Fitting an antibody to a UPF0033 domain

How does an antibody grip a surface where oily and charged side chains lie side by side? This site on a UPF0033 domain-containing protein from a SAR202 cluster bacterium, formed by a loop and neighboring helices, mixes methionine, proline and aromatic rings with acids and bases. Covering nonpolar groups is usually favorable, while burying a charge without a partner is costly.

The target sequence is: MELDVRGEICPYPMMKAVDAMKQLKGSDSVVVITDHAPCLDTIPPQAGRFGYTCEIEESGGAEWTIKLIPNGGVS

The starting antibody variable domains are: VH: EVQLVQSGGGLVKPGGSLRLSCAASGITFSNYGMSWVRQAPGKGLEWVSVIEGGGSTNYADSVKGRFTISRDNSKNTLYLQMNSLRAEDTAVYYCARHEFSESFGLSLKYWGQGTLVTVSS VL: DIQMTQSPSSLSASVGDRVTITCRASQSSIFGPNWYQQKPGKAPKLLIYAASKLQSGVPSRFSGSGSETEFTLTISSLHPDDFATYYCQQFDVLGRATFGQGTKVEIK

Predicted complex (target, then binder):
Amino acid sequence: MELDVRGEICPYPMMKAVDAMKQLKGSDSVVVITDHAPCLDTIPPQAGRFGYTCEIEESGGAEWTIKLIPNGGVS
Amino acid sequence: EVQLVQSGGGLVKPGGSLRLSCAASGITFSNYGMSWVRQAPGKGLEWVSVIEGGGSTNYADSVKGRFTISRDNSKNTLYLQMNSLRAEDTAVYYCARHEFSESFGLSLKYWGQGTLVTVSS
Amino acid sequence: DIQMTQSPSSLSASVGDRVTITCRASQSSIFGPNWYQQKPGKAPKLLIYAASKLQSGVPSRFSGSGSETEFTLTISSLHPDDFATYYCQQFDVLGRATFGQGTKVEIK
Repeated sequence: MELDVRGEICPYPMMKAVDAMKQLKGSDSVVVITDHAPCLDTIPPQAGRFGYTCEIEESGGAEWTIKLIPNGGVS
Repeated sequence: EVQLVQSGGGLVKPGGSLRLSCAASGITFSNYGMSWVRQAPGKGLEWVSVIEGGGSTNYADSVKGRFTISRDNSKNTLYLQMNSLRAEDTAVYYCARHEFSESFGLSLKYWGQGTLVTVSS
Repeated sequence: DIQMTQSPSSLSASVGDRVTITCRASQSSIFGPNWYQQKPGKAPKLLIYAASKLQSGVPSRFSGSGSETEFTLTISSLHPDDFATYYCQQFDVLGRATFGQGTKVEIK
């Protein structure tokens, strides 16, 4: 699942990410695309609460991709 | 400083419509979540609707399908369009702005002054 | 949806009394609950956010505590200005707010 939250500020990207993880329940990964640096601090702490790990990639130009991957993986 | 000034209340017959306004000032409006909260005479606070900073909307079951929350960022104004009004919609309606803190606190920090809506024959 | 159950519904107290109001949520939230004060004819005023954080300008006699689904608001020594109705409130992940039923604090 991809969430493009560019232009949004805290806490709304995190709220959308949490909602997605709750709905999917580990059946798929969640990919969050953001241009708001505080997301790098607000989203990762939530991943563990819902059985996900978190990987962050910089996309260039002050954009980041936050990958939320279920523990036990999705291929 | 954030200030929320409300307008648009009044007396309306059942089945009628009314649009409430809430003008925000002092900051960028489009990035903040906004809620409508109502209070029937002698009753507690009841959440009605939210528009999030990202544009997502949600409604209480009691108003879903009848009320529409929206905003016009160029005017820094929040609206509540109320259609098919019922006697039980009679209340003081408040707009409120969300505030987020680093400790994962989300609150209704700023409130409008309230607007009375009376639905009566 | 989070449901908030507040108790007591009302209480009578004297100036100087310690007052405790309890709020229980049907489930936990990623956001801590808030506490509001409301006087007749006025909009609610934020007192406590994130369960225990004191809002700027609120007297230190107000405090919040609790975790997960049980929370309290405490007024350590009641002042004449504190006679009002108090509400707890929580947000879910979709930004929906839920208020407790309110607690009216009256002069004994």

Residues are numbered sequentially along each chain, not by an antibody scheme. Binder residues are marked heavy-chain or light-chain; all others belong to the target. Every structure and outcome here comes from computation, not from an assay. Each trial alters the running best, initially the starting design.

Is the heavy-chain p.Gly54His variant expected to keep, gain or lose binding to the target?

Result: it is likely to lose a great deal. Heavy-chain Gly54, in CDR-H2, only grazes the target's Glu8, Tyr12 and Lys16, and with histidine the complex cannot be modelled reliably. Glycine takes little room and allows unusual backbone angles, either of which may matter here.

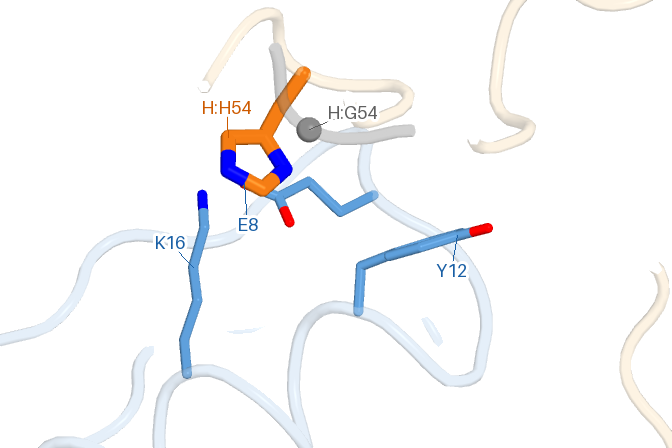
Heavy-chain p.Gly54His overlaid on the earlier pose near Glu8, Tyr12 and Lys16, with the old side chain gray, the new one orange and target residues blue. Only one of the repeated predictions is pictured each time, with dashes for its possible hydrogen bonds; the discussion ignores those that don't recur across predictions.

How would you classify heavy-chain p.Gly33Ile/p.Leu106Val for affinity: enhancing, neutral or detrimental?

Result: strongly detrimental, by prediction. The backbone of heavy-chain Gly33, in CDR-H1, hydrogen-bonds to Tyr12, while heavy-chain Leu106, in CDR-H3, rests against Pro11. The variant has no dependable placement. Isoleucine may crowd the tyrosine, or the shorter valine may fall short of the proline.

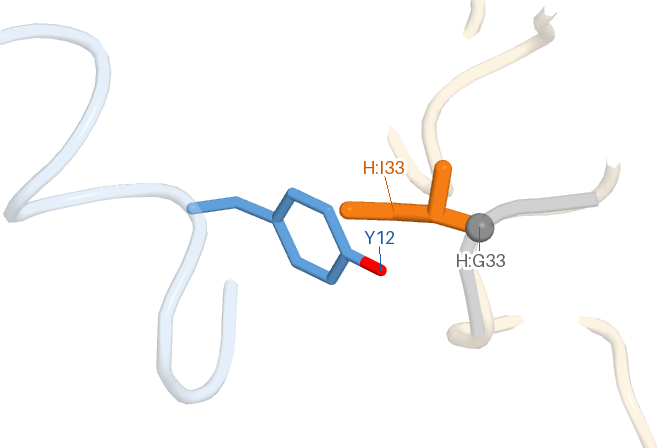
Heavy-chain p.Gly33Ile overlaid on the earlier pose, with the target's Tyr12.

Does heavy-chain p.Gly53Asp/p.His98Tyr bring stronger binding than the running best?

Result: no, predicted binding weakens sharply. Heavy-chain Gly53, in CDR-H2, brushes Tyr12, and heavy-chain His98, in CDR-H3, hydrogen-bonds to it. With both replaced, the docking becomes uncertain. Added bulk around the tyrosine is a plausible cause, but the swaps cannot be separated.

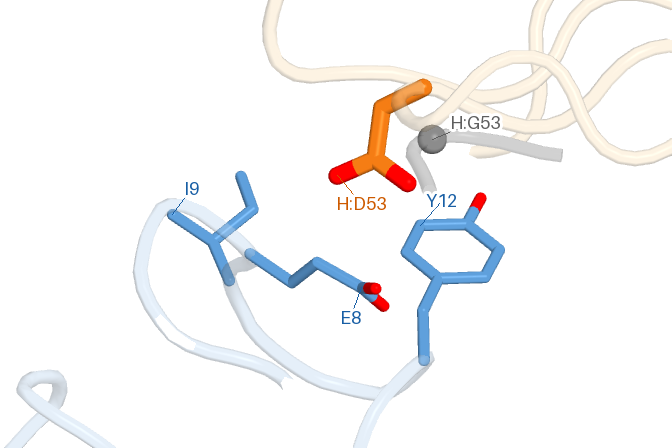
Heavy-chain p.Gly53Asp overlaid on the earlier pose, with the target's Glu8, Ile9 and Tyr12.

Gain, loss or no change from heavy-chain p.Gly54Arg?

Result: a predicted loss. Arginine reaches farther than glycine, hydrogen-bonding to the backbone of Arg6 and lying against Gly7 and Glu8. However, heavy-chain Glu52 now sits near the like-charged Glu8, and light-chain Leu94 leaves Asp19. As with histidine, adding a side chain here may disturb the wider fit.

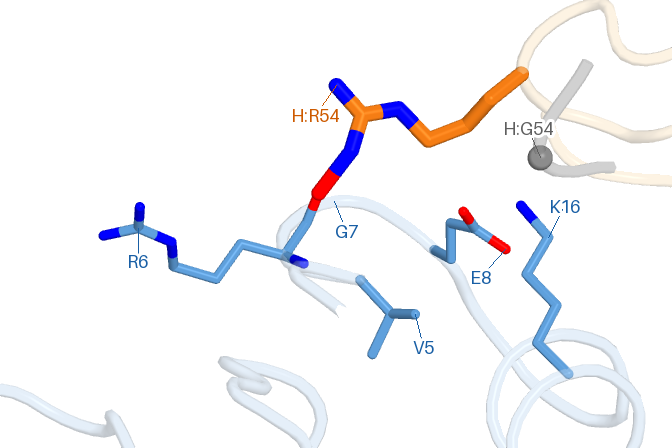
Heavy-chain p.Gly54Arg with the target's Val5, Arg6, Gly7, Glu8 and Lys16.

Does the variant with heavy-chain p.His98Leu/light-chain p.Asp92Phe gain or lose affinity?

Result: it loses much of its predicted affinity. Leucine cannot form the hydrogen bond that heavy-chain His98 makes with Tyr12. Light-chain Asp92, in CDR-L3, scarcely meets Met15, and although phenylalanine could suit a methionine, no trustworthy arrangement emerges. Either swap could be responsible.

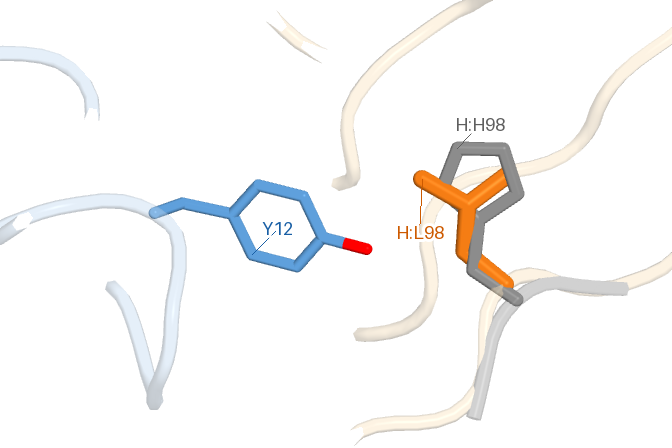
Heavy-chain p.His98Leu overlaid on the earlier pose, with the target's Tyr12.

Should we expect heavy-chain p.Gly53His/light-chain p.Phe31Leu to keep, gain or lose binding?

Result: a large loss is likely. Light-chain Phe31, in CDR-L1, covers Pro11, Met14 and Met15, a nonpolar patch well suited to an aromatic ring. Leucine offers less surface, while histidine adds bulk where heavy-chain Gly53 skims Tyr12. Both explanations are tentative, since the variant finds no convincing position.

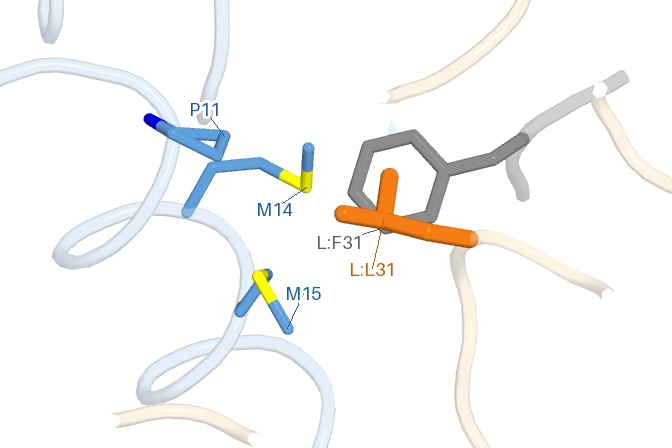
Light-chain p.Phe31Leu with the target's Pro11, Met14 and Met15.

Is heavy-chain p.Gly54Asp/light-chain p.Gly95Tyr enhancing, neutral or detrimental?

Result: severely detrimental in the prediction. Light-chain Gly95, in CDR-L3, lightly touches Met15 and may lack room for a ring. Heavy-chain position 54 has now fared poorly with histidine, arginine and aspartate, suggesting a need for glycine rather than a particular charge. The modelled complex is too uncertain to apportion blame.

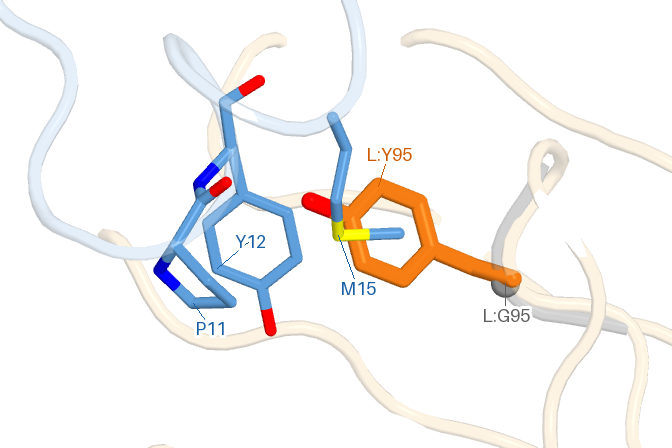
Light-chain p.Gly95Tyr overlaid on the earlier pose, with the target's Pro11, Tyr12 and Met15.

Does heavy-chain p.Gly33Phe/light-chain p.Leu94Val strengthen binding over the running best?

Result: no, computed binding weakens. Phenylalanine adds a ring where heavy-chain Gly33 bonds to Tyr12, and valine shortens light-chain Leu94, the CDR-L3 residue leaning on Asp19. Crowding at the tyrosine would fit the earlier isoleucine result, but there is no reliable structure to confirm it.

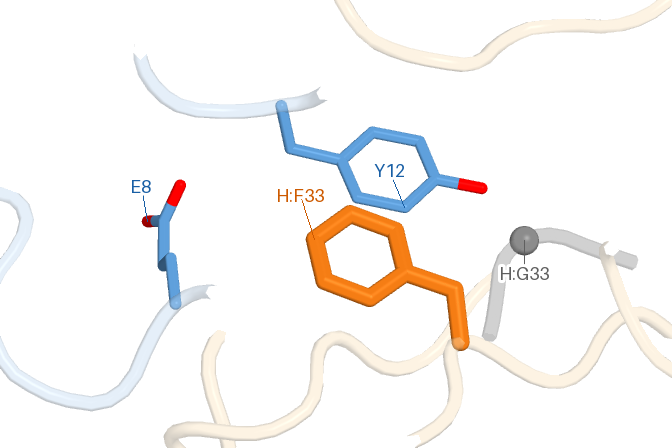
Heavy-chain p.Gly33Phe with the target's Glu8 and Tyr12.

Would heavy-chain p.Ser56Asp/p.Phe100Trp give a gain, a loss or no change?

Result: a predicted gain, and both swaps are carried forward. In CDR-H3, heavy-chain Trp100 keeps phenylalanine's contacts with Cys10 and Pro11 and extends to Thr42. In CDR-H2, where serine hardly reached Lys16, heavy-chain Asp56 forms a salt bridge with it, as does heavy-chain Glu52. The backbones of heavy-chain Gly54 and Asp56 also hydrogen-bond to Glu8.

There are costs: both acids lie near Glu8, heavy-chain Phe104 leaves Met14, and light-chain Leu94 slips from Asp19. The broader ring and the charge pairing could each help, but neither is tested alone.

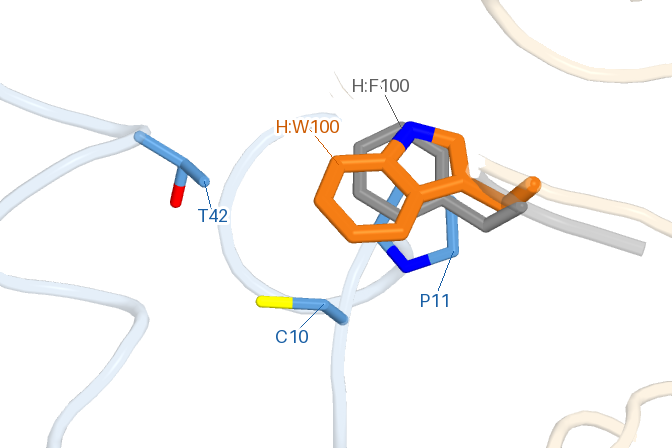
Heavy-chain p.Phe100Trp with the target's Cys10, Pro11 and Thr42.

Is affinity gained or lost with heavy-chain p.Gly55Val/p.His98Trp?

Result: predicted affinity is lost. Heavy-chain Trp98 lies against Tyr12 and Met15 but lacks histidine's hydrogen bond. In CDR-H2, heavy-chain Gly55 bonded to Glu8 through its backbone, whereas valine makes no lasting contact. Heavy-chain Gly54 and Asp56 also lose their bonds to Glu8, and heavy-chain Glu52 its salt bridge. The extra nonpolar contact apparently cannot make up for these changes.

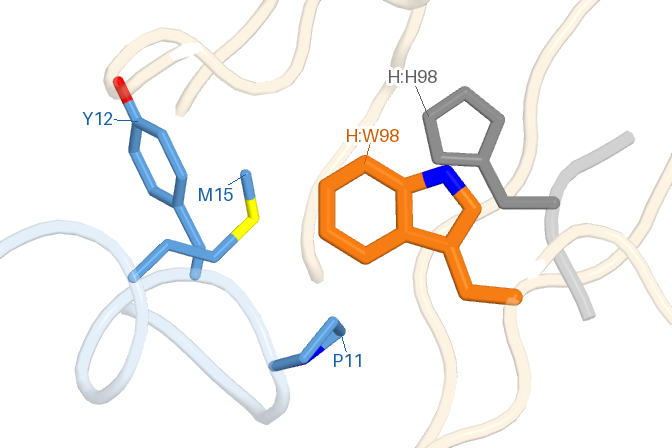
Heavy-chain p.His98Trp with the target's Pro11, Tyr12 and Met15.

Is heavy-chain p.Glu52Leu expected to keep, gain or lose binding?

Result: it is likely to gain, and this becomes the running best. Heavy-chain Glu52, in CDR-H2, touched Tyr12 and paired with Lys16, but sat close to Glu8. Leucine keeps the tyrosine contact and adds Met15, while heavy-chain Tyr32 settles against Ile9. The salt bridge goes, as do the backbone bonds from heavy-chain residues 54 to 56 to Glu8. This lone swap suggests that nonpolar packing and relief from charge repulsion outweigh those losses.

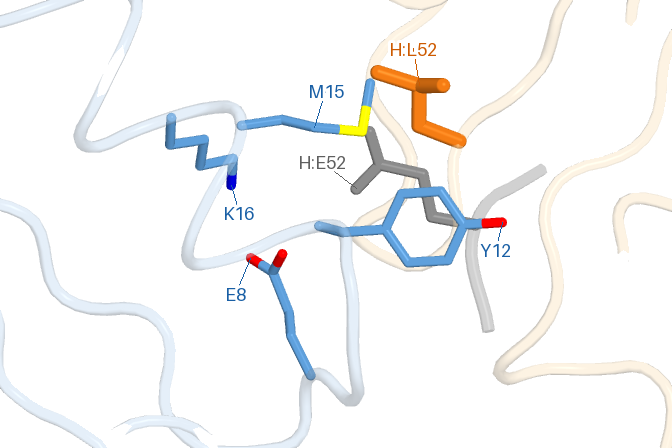
Heavy-chain p.Glu52Leu with the target's Glu8, Tyr12, Met15 and Lys16.

Would you call heavy-chain p.Gly33Asp/light-chain p.Ile30Asp enhancing, neutral or detrimental?

Result: highly detrimental, as computed. Light-chain Ile30, in CDR-L1, sits against Val18, a poor partner for a charged group. Aspartate at heavy-chain position 33, like isoleucine and phenylalanine, may obstruct the backbone's approach to Tyr12. No credible binding geometry remains to distinguish these possibilities.

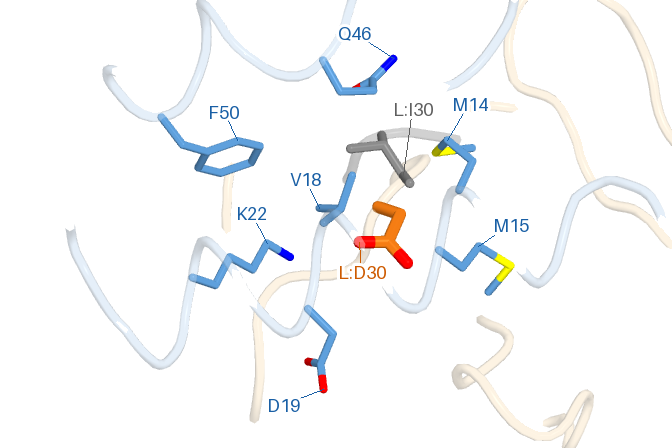
Light-chain p.Ile30Asp overlaid on the earlier pose, with target residues including Met14, Val18, Gln46 and Phe50.

Does stronger binding follow from heavy-chain p.Leu52His/light-chain p.Leu94Phe?

Result: no, modelled binding is far weaker. Heavy-chain His52 still meets Tyr12 and Met15, and light-chain Phe94 presses on Asp19 and Lys22, where leucine only skimmed Met15 and Asp19. Elsewhere, heavy-chain Asp56 gains contact with Lys16, light-chain Ile30 shifts from Val18 to Met14, heavy-chain Trp100 loses Met14, and light-chain Val93 loses Met15. Histidine, being polar like glutamate, may suit its surroundings less than leucine, but the contacts do not explain so large a drop.

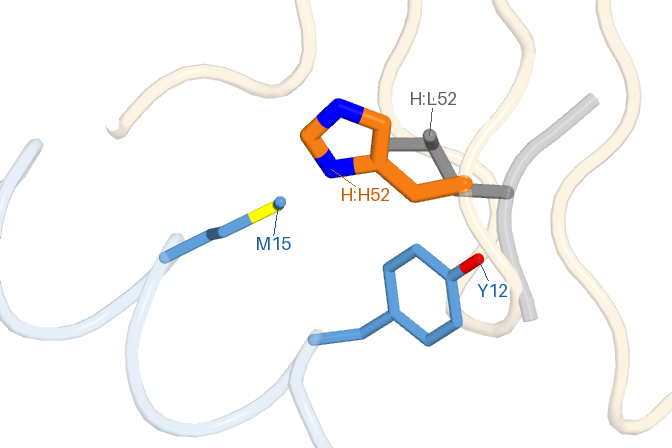
Heavy-chain p.Leu52His with the target's Tyr12 and Met15.

Gain, loss or no change from heavy-chain p.Leu106Phe/light-chain p.Ile30Tyr?

Result: a large predicted loss. Heavy-chain Phe106 keeps Pro11 and adds Tyr12 and Met15. Light-chain Tyr30 meets Met14 instead of Val18, and heavy-chain Trp100 loses Met14. The rings may upset a close fit. Alongside the earlier valine and aspartate variants, this hints that medium-sized aliphatic side chains suit both positions, though neither was changed alone.

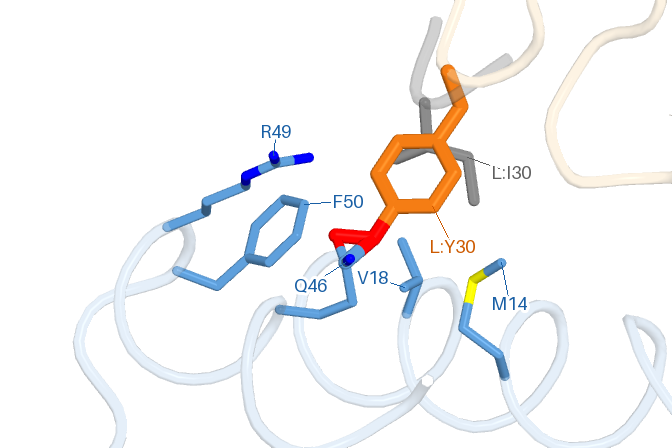
Light-chain p.Ile30Tyr with the target's Met14, Val18, Gln46, Arg49 and Phe50.

Does the light-chain p.Gly32Lys/p.Val93Trp variant gain or lose affinity?

Result: it gains predicted affinity, and both swaps are kept. In CDR-L3, light-chain Val93 touched Met15, Val18 and Asp19. Tryptophan trades Met15 for Lys22 and hydrogen-bonds to Asp19, a natural role for a nonpolar ring bearing an NH donor. Meanwhile, heavy-chain Phe104 reaches Pro45, light-chain Ile30 reaches Gln46, and the backbone of light-chain Ser29 bonds to Arg49. Neither glycine nor lysine at light-chain position 32, in CDR-L1, steadily contacts the target, but an indirect contribution remains possible.

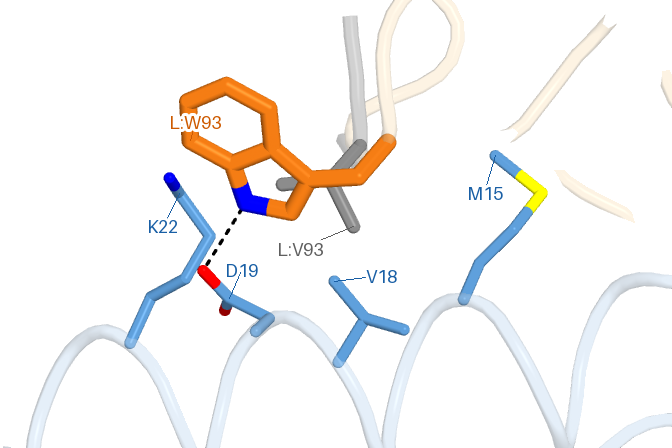
Light-chain p.Val93Trp with the target's Met15, Val18, Asp19 and Lys22.

The best design overall carries heavy-chain p.Glu52Leu/p.Ser56Asp/p.Phe100Trp and light-chain p.Gly32Lys/p.Val93Trp. Its interface is confidently modelled, and it is predicted to bind far better than the starting design.

Its sequence is: VH: EVQLVQSGGGLVKPGGSLRLSCAASGITFSNYGMSWVRQAPGKGLEWVSVILGGGDTNYADSVKGRFTISRDNSKNTLYLQMNSLRAEDTAVYYCARHEWSESFGLSLKYWGQGTLVTVSS VL: DIQMTQSPSSLSASVGDRVTITCRASQSSIFKPNWYQQKPGKAPKLLIYAASKLQSGVPSRFSGSGSETEFTLTISSLHPDDFATYYCQQFDWLGRATFGQGTKVEIK

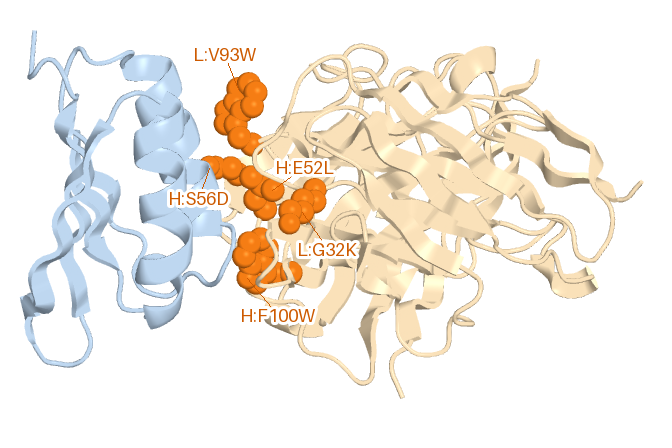
The whole final complex, with the target pale blue, the binder pale orange and side chains that differ from the start as orange spheres.

What does this target want from a binder? The predictions favor surrounding Tyr12 with the backbone of heavy-chain Gly33, a hydrogen bond from heavy-chain His98, and nonpolar heavy-chain Leu52. They favor hydrophobic cover over Pro11, Met14, Met15 and their neighbors, supplied by heavy-chain Trp100, Phe104 and Leu106 and light-chain Phe31.

Along the helices, the favored design sets aliphatic light-chain Ile30 against Val18 and Phe50, and light-chain Trp93 where it can both pack and bond to Asp19. Arg49 takes hydrogen bonds from light-chain Ser28 and Ser29 and a salt bridge from light-chain framework Glu68.

The predictions discourage replacing heavy-chain Gly54 or keeping an acid at heavy-chain position 52. Less certainly, since the swaps came in pairs, they discourage replacing heavy-chain Gly33, Gly53, Gly55 or His98, and putting charge or a ring at light-chain position 30. Overall, they favor larger side chains only where the existing fit survives.